# Recognition of a KTSC domain by an antibody Fv

An arginine stood out on one strand of the target, a KTSC domain-containing protein from Sphingobacterium, bringing positive charge to a site rich in aromatic side chains. An antibody Fv directed at this site was altered in rounds, each compared with the best design so far, called the reference. All structures and effects on binding were computed, so they are plausible estimates rather than measurements.

Target sequence: MDFNRKFQHNVDGRTITFDVTYDPKTHFFTVLESGQQERYHLKFDMNTRIWRTEDGPKPQIAVEELATLVQKSFGHFM

Starting Fv: VH: QVQLVQSGAEVKKPGSSVKVSCKASGGTITFVMFHWVRQAPGQGLEWIGRINYEDGITNYNQKFKGRATITADKSTSTAYMELSSLRSEDTAVYYCAREDDLFQPGMAYWGQGTLVTVSS VL: QIQLTQSPSSLSASVGDRVTITCSASSSSRYLYWYQQKPGKAPKAWIYYASNLYSGVPSRFSGSGSGTDYTLTISSLQPEDFATYYCQQFYDLLYTFGGGTKVEIK

In silico complex, binder last:
């Protein structure tokens, strides 16, 4: 099972590459944006359905937009 | 392929209880919710409640709280919905549905439905 | 209590028609979904987050809206599109379905 995805997205006329790794034990995503030195975590609370980021720099796009892109990138792995 | 297979049709008397099963098979099961949704003859869809398969936390439509009990058995990959104190208006097709909001939002997979008929 | 009002409750249309159905919610939430159901069958997931098509849904379908008002549009109705369409919202830990819109052949 490949738990890493890379995708690009335009942000204010710039193309940013998102390098995303999923951990199936914790259900966290570790995200590195092109041009950044540090990673951050993207987390989903299944019971409240809230997405949030923590443990690093803030994403350059809205968290909900990031979550949608991550969902599309991983697709139906089941 | 992900499949949800439900238990067979039931005929029940008013005041009794019914327990419907939903066995999940196929695919890679991760961080998922199971929902129960019913549909009375000629009527629309009505959400009963759901269970977080990972931690067992449930949430119910207030209309059914106190009568509906949703459970899951991880060893058999099966979700259950029990409805007590049955009335004729509980006659409906009962569906289970699976939500994988992490990768595929919404109720993406549905069982075939279980007809429950409540009559004297 | 959350309410979803679908309009119309039913409509008749011909193959090739542009069809628009609406869903009006009492509460604002981006978690708005559409399902297609044919008689005797379980619902099928159709649109998520108001405007995103599930895999395999034909591109003639589109969803739009924000806040409390949402639409599902079929740009050119096909024979296989005659069905009942339900909207569904997640808000405040509750899952609520609309009453459905039946699309029938004229």
């Amino acid at each position: 099972m490949d738990f890493n995805r890379k995708f690009q997205h335009n942000v204010d006329g710039r193309t940013i590459t998102f390098d995303v790794t999923y951990d199936p034990k914790t259900h966290f995503f570790t995200v590195l944006e092109s041009g950044q030195q540090e990673r951050y975590h993207l987390k989903f609370d299944m019971n409240t359905r809230i997405w949030r980021t923590e443990d690093g720099p803030k994403p350059q796009i809205a968290v909900e937009e990031l979550a949608t892109l991550v969902q599309k990138s991983f697709g139906h792995f089941m | 392929q992900v499949q949800l297979v439900q238990s067979g049709a039931e005929v029940k008397k008013p005041g009794s209880s019914v327990k419907v099963s939903c066995k999940a098979s196929g695919g890679t099961i991760t961080f998922v919710m199971f929902h129960w949704v019913r549909q009375a003859p000629g009527q629309g869809l009505e959400w009963i409640g759901r269970i977080n398969y990972e931690d067992g936390i449930t949430n119910y439509n207030q209309k059914f709280k106190g009568r509906a009990t949703i459970t899951a058995d991880k060893s058999t990959s099966t979700a259950y919905m029990e409805l007590s104190s049955l009335r004729s208006e509980d006659t409906a097709v009962y569906y289970c549905a699976r939500e994988d909001d992490l990768f595929q939002p919404g109720m993406a997979y549905w069982g075939q439905g279980t007809l429950v008929t409540v009559s004297s | 209590q959350i309410q979803l009002t679908q309009s119309p409750s039913s409509l008749s249309a011909s193959v090739g028609d542009r069809v628009t159905i609406t869903c009006s919610a009492s509460s604002s939430s981006r978690y708005l979904y559409w399902y297609q159901q044919k008689p005797g069958k379980a619902p099928k997931a159709w649109i998520y987050y108001a405007s995103n098509l599930y895999s395999g849904v034909p591109s003639r379908f589109s969803g739009s809206g924000s806040g409390t008002d949402y639409t599902l549009t079929i740009s050119s109705l096909q024979p296989e599109d005659f069905a009942t369409y339900y909207c569904q919202q997640f808000y405040d830990l509750l899952y609520t379905f609309g009453g459905g819109t039946k699309v029938e052949i004229k």

Numbering ran sequentially along each chain, without an antibody numbering scheme. At the start, that arginine, target Arg49, formed salt bridges with heavy-chain Glu99 and Asp101 and lay against light-chain Phe90.

## The heavy-chain rim and the tip of CDR-H3

Round 1 put tyrosine in place of heavy-chain Gly27 and proline in place of heavy-chain Ile57, and was predicted to weaken binding. The original residues had only grazed target Met78 and Asn47, respectively. The variant could not be placed reliably on the target, so contacts offered no explanation. Both swaps restricted backbone freedom, which may have distorted the loops.

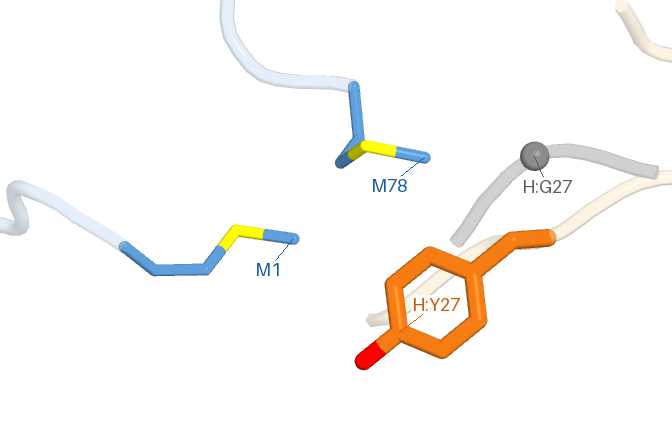
Tyrosine (new side chain, orange) in place of heavy-chain Gly27 (old residue, gray), with target Met1 and Met78 (blue). The close-ups each come from a single predicted structure, whose polar contacts are dashed; the text follows the consensus of the predictions, so the two can differ.

Round 2 tried lysine in place of heavy-chain Leu102 and isoleucine in place of heavy-chain Phe103, and predicted affinity was far lower. The leucine had nestled among target Tyr22, His27, Phe29, Phe44 and Trp51, and the phenylalanine against target Tyr22, Phe29, Phe74 and Phe77. No dependable model of the new complex emerged. Burying a charge among these rings, losing an aromatic partner for them, or both could have been responsible.

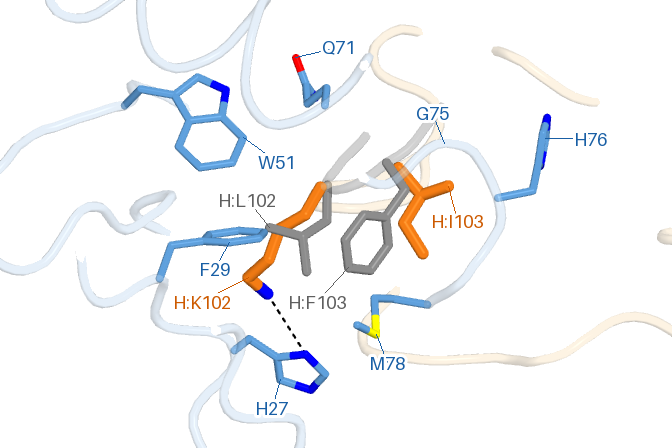
Lysine and isoleucine in place of heavy-chain Leu102 and Phe103, with target residues including His27, Phe29 and Trp51.

## Around target Met46 and Arg49

In round 3, glutamine in place of heavy-chain Met33 was predicted to be beneficial, and the variant replaced the starting design as the reference. The methionine, in CDR-H1, had rested on target Met46. Glutamine instead lay along target Arg49 and hydrogen-bonded to it, an amide being a natural partner for a guanidinium group. This may have helped offset the hydrogen bonds that heavy-chain Asn52 and Asp55 lost with target Asn47.

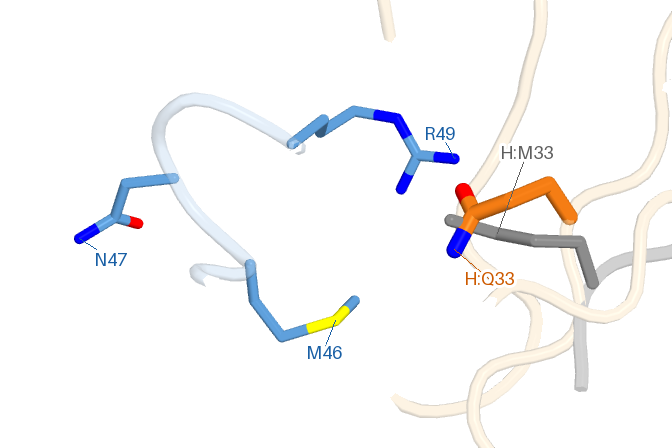
Glutamine in place of heavy-chain Met33, with target Met46, Asn47 and Arg49.

Round 4 introduced proline in place of heavy-chain Asp101, a swap that was predicted to strengthen binding and was kept. The aspartate had touched target Phe44 and paired with Arg49. Proline gave up the salt bridge but fitted against target Phe44, Met46 and Arg49, with a backbone hydrogen bond to Gln71. Heavy-chain Gln33 meanwhile shifted to target Met46. A rigid, nonpolar ring probably suited this largely hydrophobic spot better than a carboxylate.

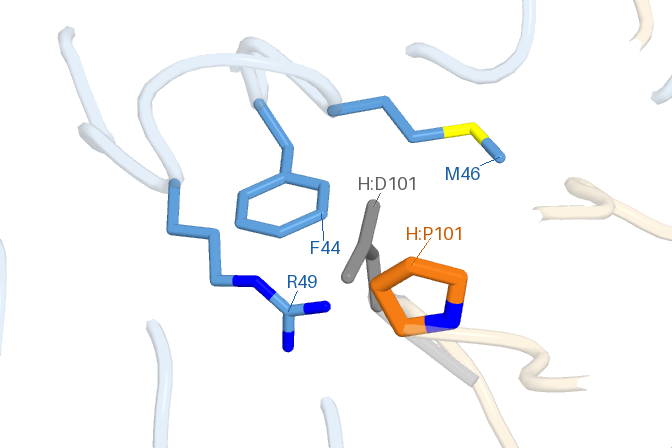
Proline in place of heavy-chain Asp101, with target Phe44, Met46 and Arg49.

## The aromatic patch and its edge

For round 5, with isoleucine in place of heavy-chain Phe31 and tyrosine in place of heavy-chain Asp55, the predicted effect was negative. Isoleucine still met target His27 and Met46 but fell short of Phe44. Tyrosine merely brushed target His27, whereas the aspartate had hydrogen-bonded to target Asn47. Heavy-chain Arg50 and Asn52 also lost their bonds to that asparagine. The broken polar network was a plausible cause, although the swaps were not separated.

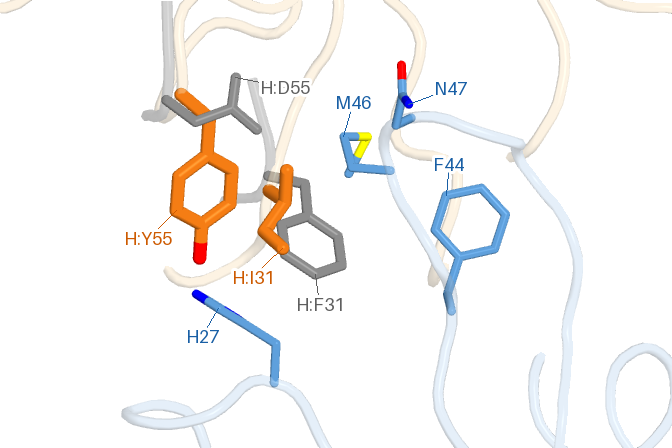
Isoleucine and tyrosine in place of heavy-chain Phe31 and Asp55, with target His27, Phe44, Met46 and Asn47.

Phenylalanine in place of heavy-chain Leu102, in round 6, was predicted to be deleterious. The ring retained the leucine's contacts with target Phe29 and Trp51, but lost Phe44 and the backbone hydrogen bond to target Gln71. Both side chains were hydrophobic, so shape was the likelier problem: a broad, flat ring may have fitted less well than a compact branch.

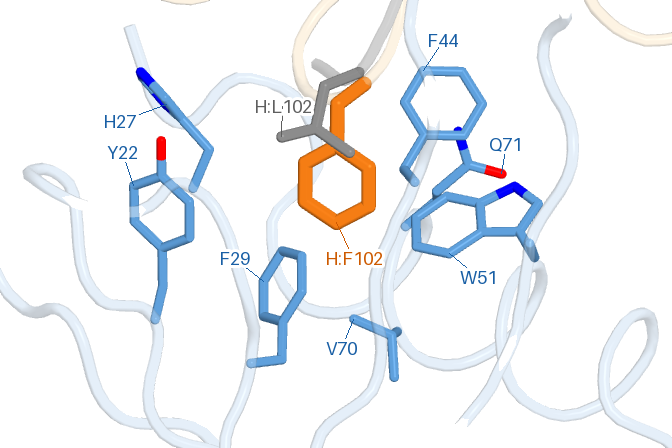
Phenylalanine in place of heavy-chain Leu102, with target residues including Phe29, Phe44, Trp51 and Gln71.

## The light-chain side of target Arg49

Round 7 combined methionine in place of heavy-chain Gln33 with arginine in place of light-chain Tyr31; predicted affinity was higher, and both entered the reference. The restored methionine touched target Met46 without the glutamine's hydrogen bond to its backbone. In CDR-L1, arginine preserved the tyrosine's hydrogen bond to the backbone of target Arg49 and traded packing there for a salt bridge with target Glu64. That charge pair may have helped, but neither swap could be credited alone.

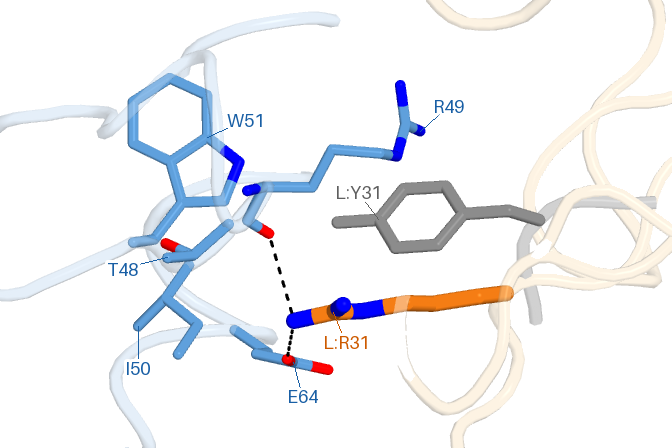
Arginine in place of light-chain Tyr31, with target residues including Arg49 and Glu64.

In round 8, lysine in place of light-chain Phe90 was predicted to weaken binding greatly. Both side chains lay against target Arg49 from CDR-L3, but lysine brought a positive charge close to the arginine's own. An aromatic ring is a good neighbor for a cation, so the swap probably turned attraction into repulsion.

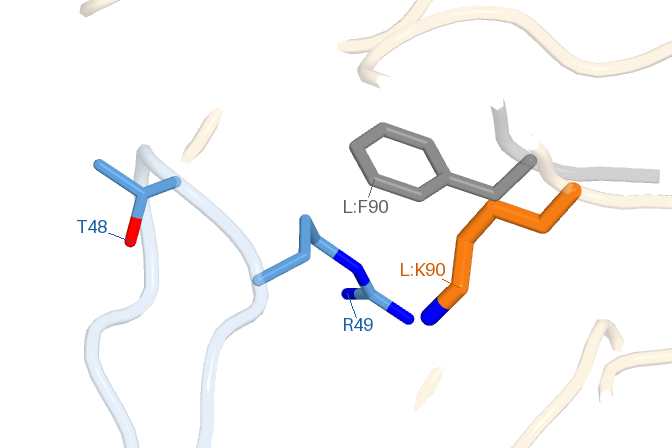
Lysine in place of light-chain Phe90, with target Thr48 and Arg49.

## The flanks of the site

Round 9 brought histidine in place of heavy-chain Phe31, threonine in place of heavy-chain Arg50 and serine in place of light-chain Tyr49. The predicted effect was positive, and all three were carried forward. Histidine kept contact with target His27 and Met46 but not Phe44. Threonine surrendered the arginine's hydrogen bonds to target Asn47 and scarcely reached Arg49. Serine only skimmed target Thr68 and Gln71, where tyrosine had leaned on both and bonded to the latter.

Elsewhere, heavy-chain Asn59 gained a hydrogen bond to target Arg49, and light-chain Leu93 settled against the same residue. Smaller side chains, or one fewer positive charge nearby, may have let the Fv close around it.

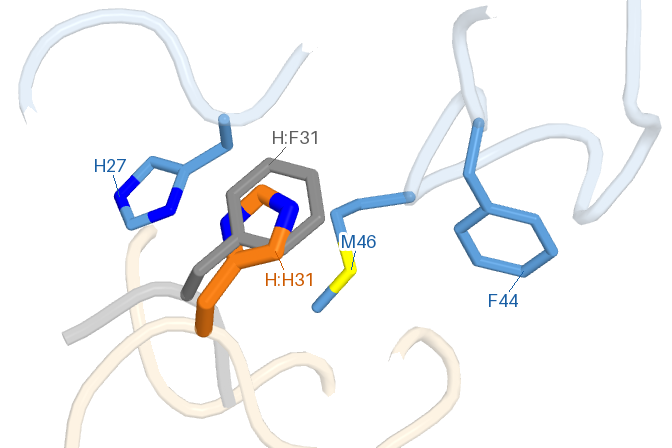
Histidine in place of heavy-chain Phe31, with target His27, Phe44 and Met46.

Round 10 restored phenylalanine in place of heavy-chain His31 and was predicted to be neutral, so histidine stayed. Contact with target Phe44 returned, while heavy-chain Pro101 lost touch with target Met46. The result suggested that the preceding gain had come from one or both of the other swaps.

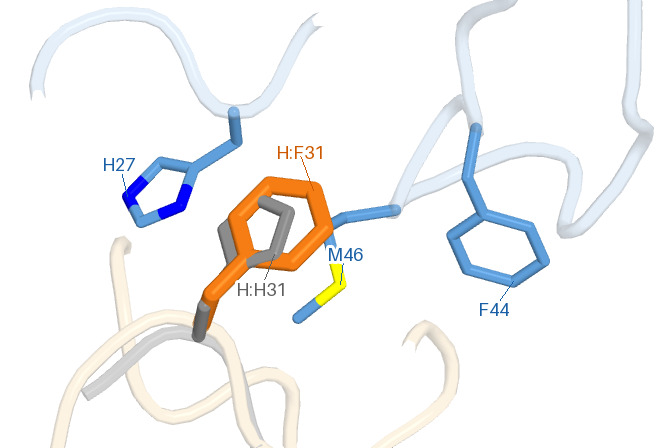
Phenylalanine in place of heavy-chain His31, with target His27, Phe44 and Met46.

With leucine in place of heavy-chain Ile57 in round 11, predicted affinity was essentially unchanged, and the reference stood. Either isomer made only glancing contact with target Asn47, consistent with a peripheral position. Heavy-chain Asp55 lost its hydrogen bond to that asparagine at no evident cost.

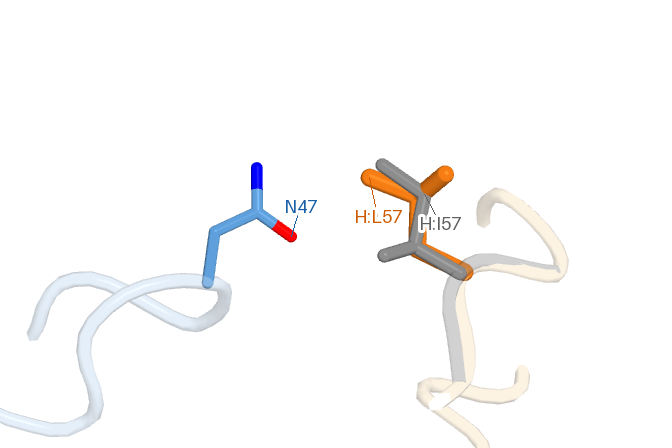
Leucine in place of heavy-chain Ile57, with target Asn47.

## The CDR3 loops and their neighbors

Round 12 paired phenylalanine in place of heavy-chain Leu102 with lysine in place of light-chain Phe90, and was predicted to be strongly deleterious. The new ring exchanged target Tyr22 for His27 while keeping Phe29, Phe44 and Trp51, and lysine again took over the contact with target Arg49. These modest changes explained little, but each swap had already been unfavorable alone, the lysine more so.

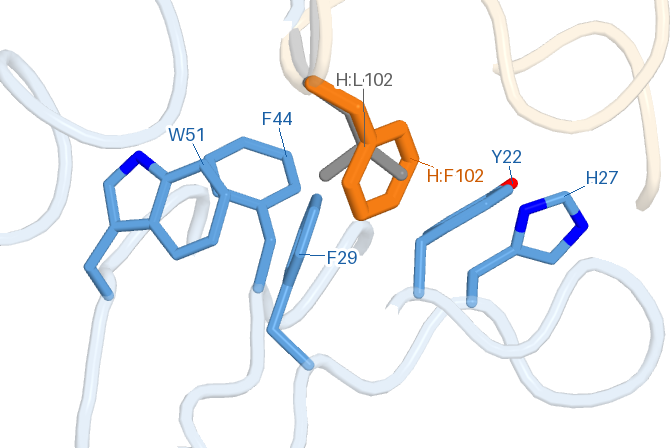
Phenylalanine in place of heavy-chain Leu102, with target Tyr22, His27, Phe29, Phe44 and Trp51.

In round 13, glutamine in place of heavy-chain Thr50 and asparagine in place of light-chain Ser49 gave much lower predicted affinity. Neither old residue had touched the target firmly; glutamine found no lasting partner, and asparagine only grazed target Gln71. The harm may have been indirect, since heavy-chain Met33 parted from target Arg49 and heavy-chain Asn52 from target Met46 and Asn47. A salt bridge gained between heavy-chain Glu99 and target Arg49 did not compensate.

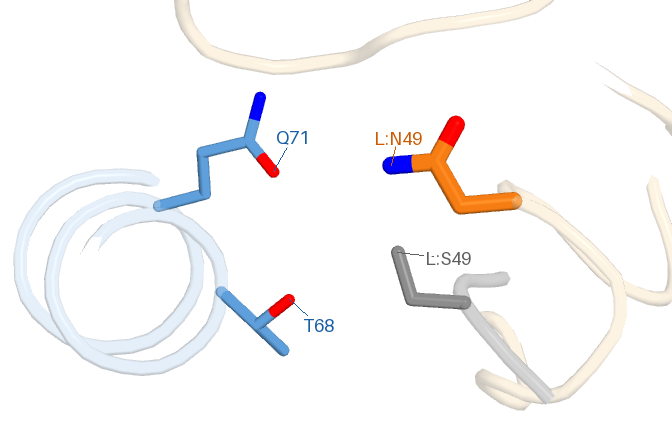
Asparagine in place of light-chain Ser49, with target Thr68 and Gln71.

Round 14, with isoleucine in place of heavy-chain His31 and arginine in place of light-chain Ser49, was predicted to weaken binding. Isoleucine met target His27 and Met46 as histidine had. The arginine reached well beyond serine, forming a salt bridge with target Glu64 and hydrogen bonds with Thr68 and Gln71. However, heavy-chain Asn52 and Asp55 both let go of target Asn47, an echo of round 5 that may have outweighed the additions.

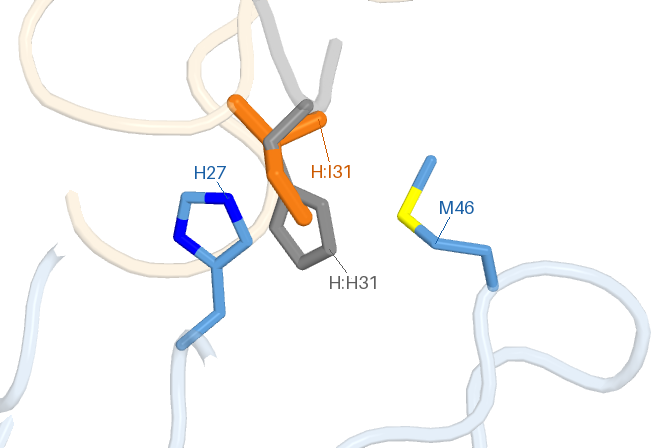
Isoleucine in place of heavy-chain His31, with target His27 and Met46.

Round 15 set histidine in place of light-chain Arg31 and phenylalanine in place of light-chain Leu93, and the predicted effect was negative. Histidine lay against target Arg49 without the arginine's hydrogen bond to its backbone. Phenylalanine covered target Asn47 and Thr48, where leucine had covered Thr48 and Arg49. Heavy-chain Met33 and Asn59 also lost target Arg49, suggesting a poorer fit around it, even though heavy-chain Glu99 regained its salt bridge.

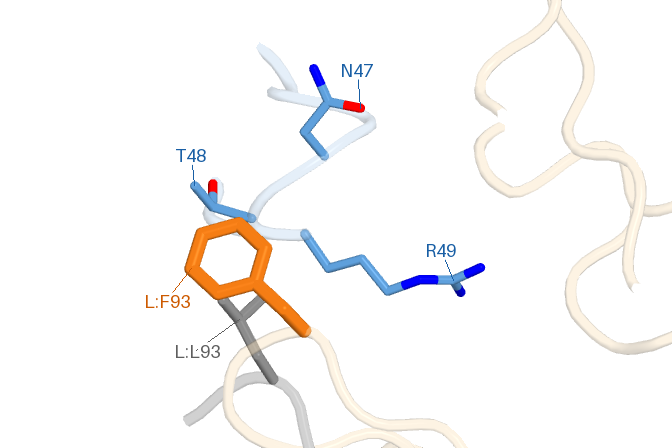
Phenylalanine in place of light-chain Leu93, with target Asn47, Thr48 and Arg49.

## The interface as a whole

The reference from round 9 remained the best design, with a confidently modelled interface and far higher predicted affinity than the start. It differed from the start by heavy-chain His31, Thr50 and Pro101 and light-chain Arg31 and Ser49.

Final Fv: VH: QVQLVQSGAEVKKPGSSVKVSCKASGGTITHVMFHWVRQAPGQGLEWIGTINYEDGITNYNQKFKGRATITADKSTSTAYMELSSLRSEDTAVYYCAREDPLFQPGMAYWGQGTLVTVSS VL: QIQLTQSPSSLSASVGDRVTITCSASSSSRRLYWYQQKPGKAPKAWIYSASNLYSGVPSRFSGSGSGTDYTLTISSLQPEDFATYYCQQFYDLLYTFGGGTKVEIK

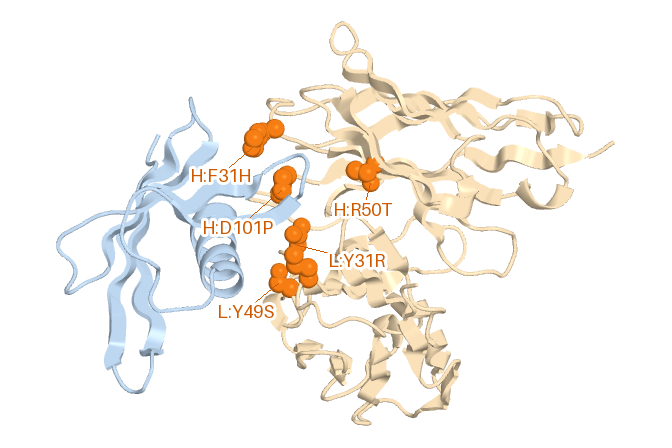
The final complex, with the target pale blue, the binder pale orange and side chains that differ from the start as orange spheres.

The predictions favored a nonpolar CDR-H3 tip against the target's aromatic patch: rigid proline at heavy-chain 101, branched leucine at 102 and, though never tested alone, phenylalanine at 103. Around target Arg49 they favored mostly uncharged partners, with packing from light-chain Phe90 and Leu93 and heavy-chain Met33, and hydrogen bonds from heavy-chain Asn59 and light-chain Tyr95. The preferred design also bonded light-chain Arg31 to the target backbone, held target Asn47 with polar heavy-chain Asn52 and Asp55, and had small side chains at heavy-chain 50 and light-chain 49. Heavy-chain 31 accepted histidine or phenylalanine, and heavy-chain 57 isoleucine or leucine.

The predictions disfavored lysine at light-chain 90, phenylalanine at heavy-chain 102, and combinations that put charge into the aromatic patch or stripped target Asn47 of its partners. An added salt bridge was no assurance of higher predicted affinity when the surrounding fit suffered.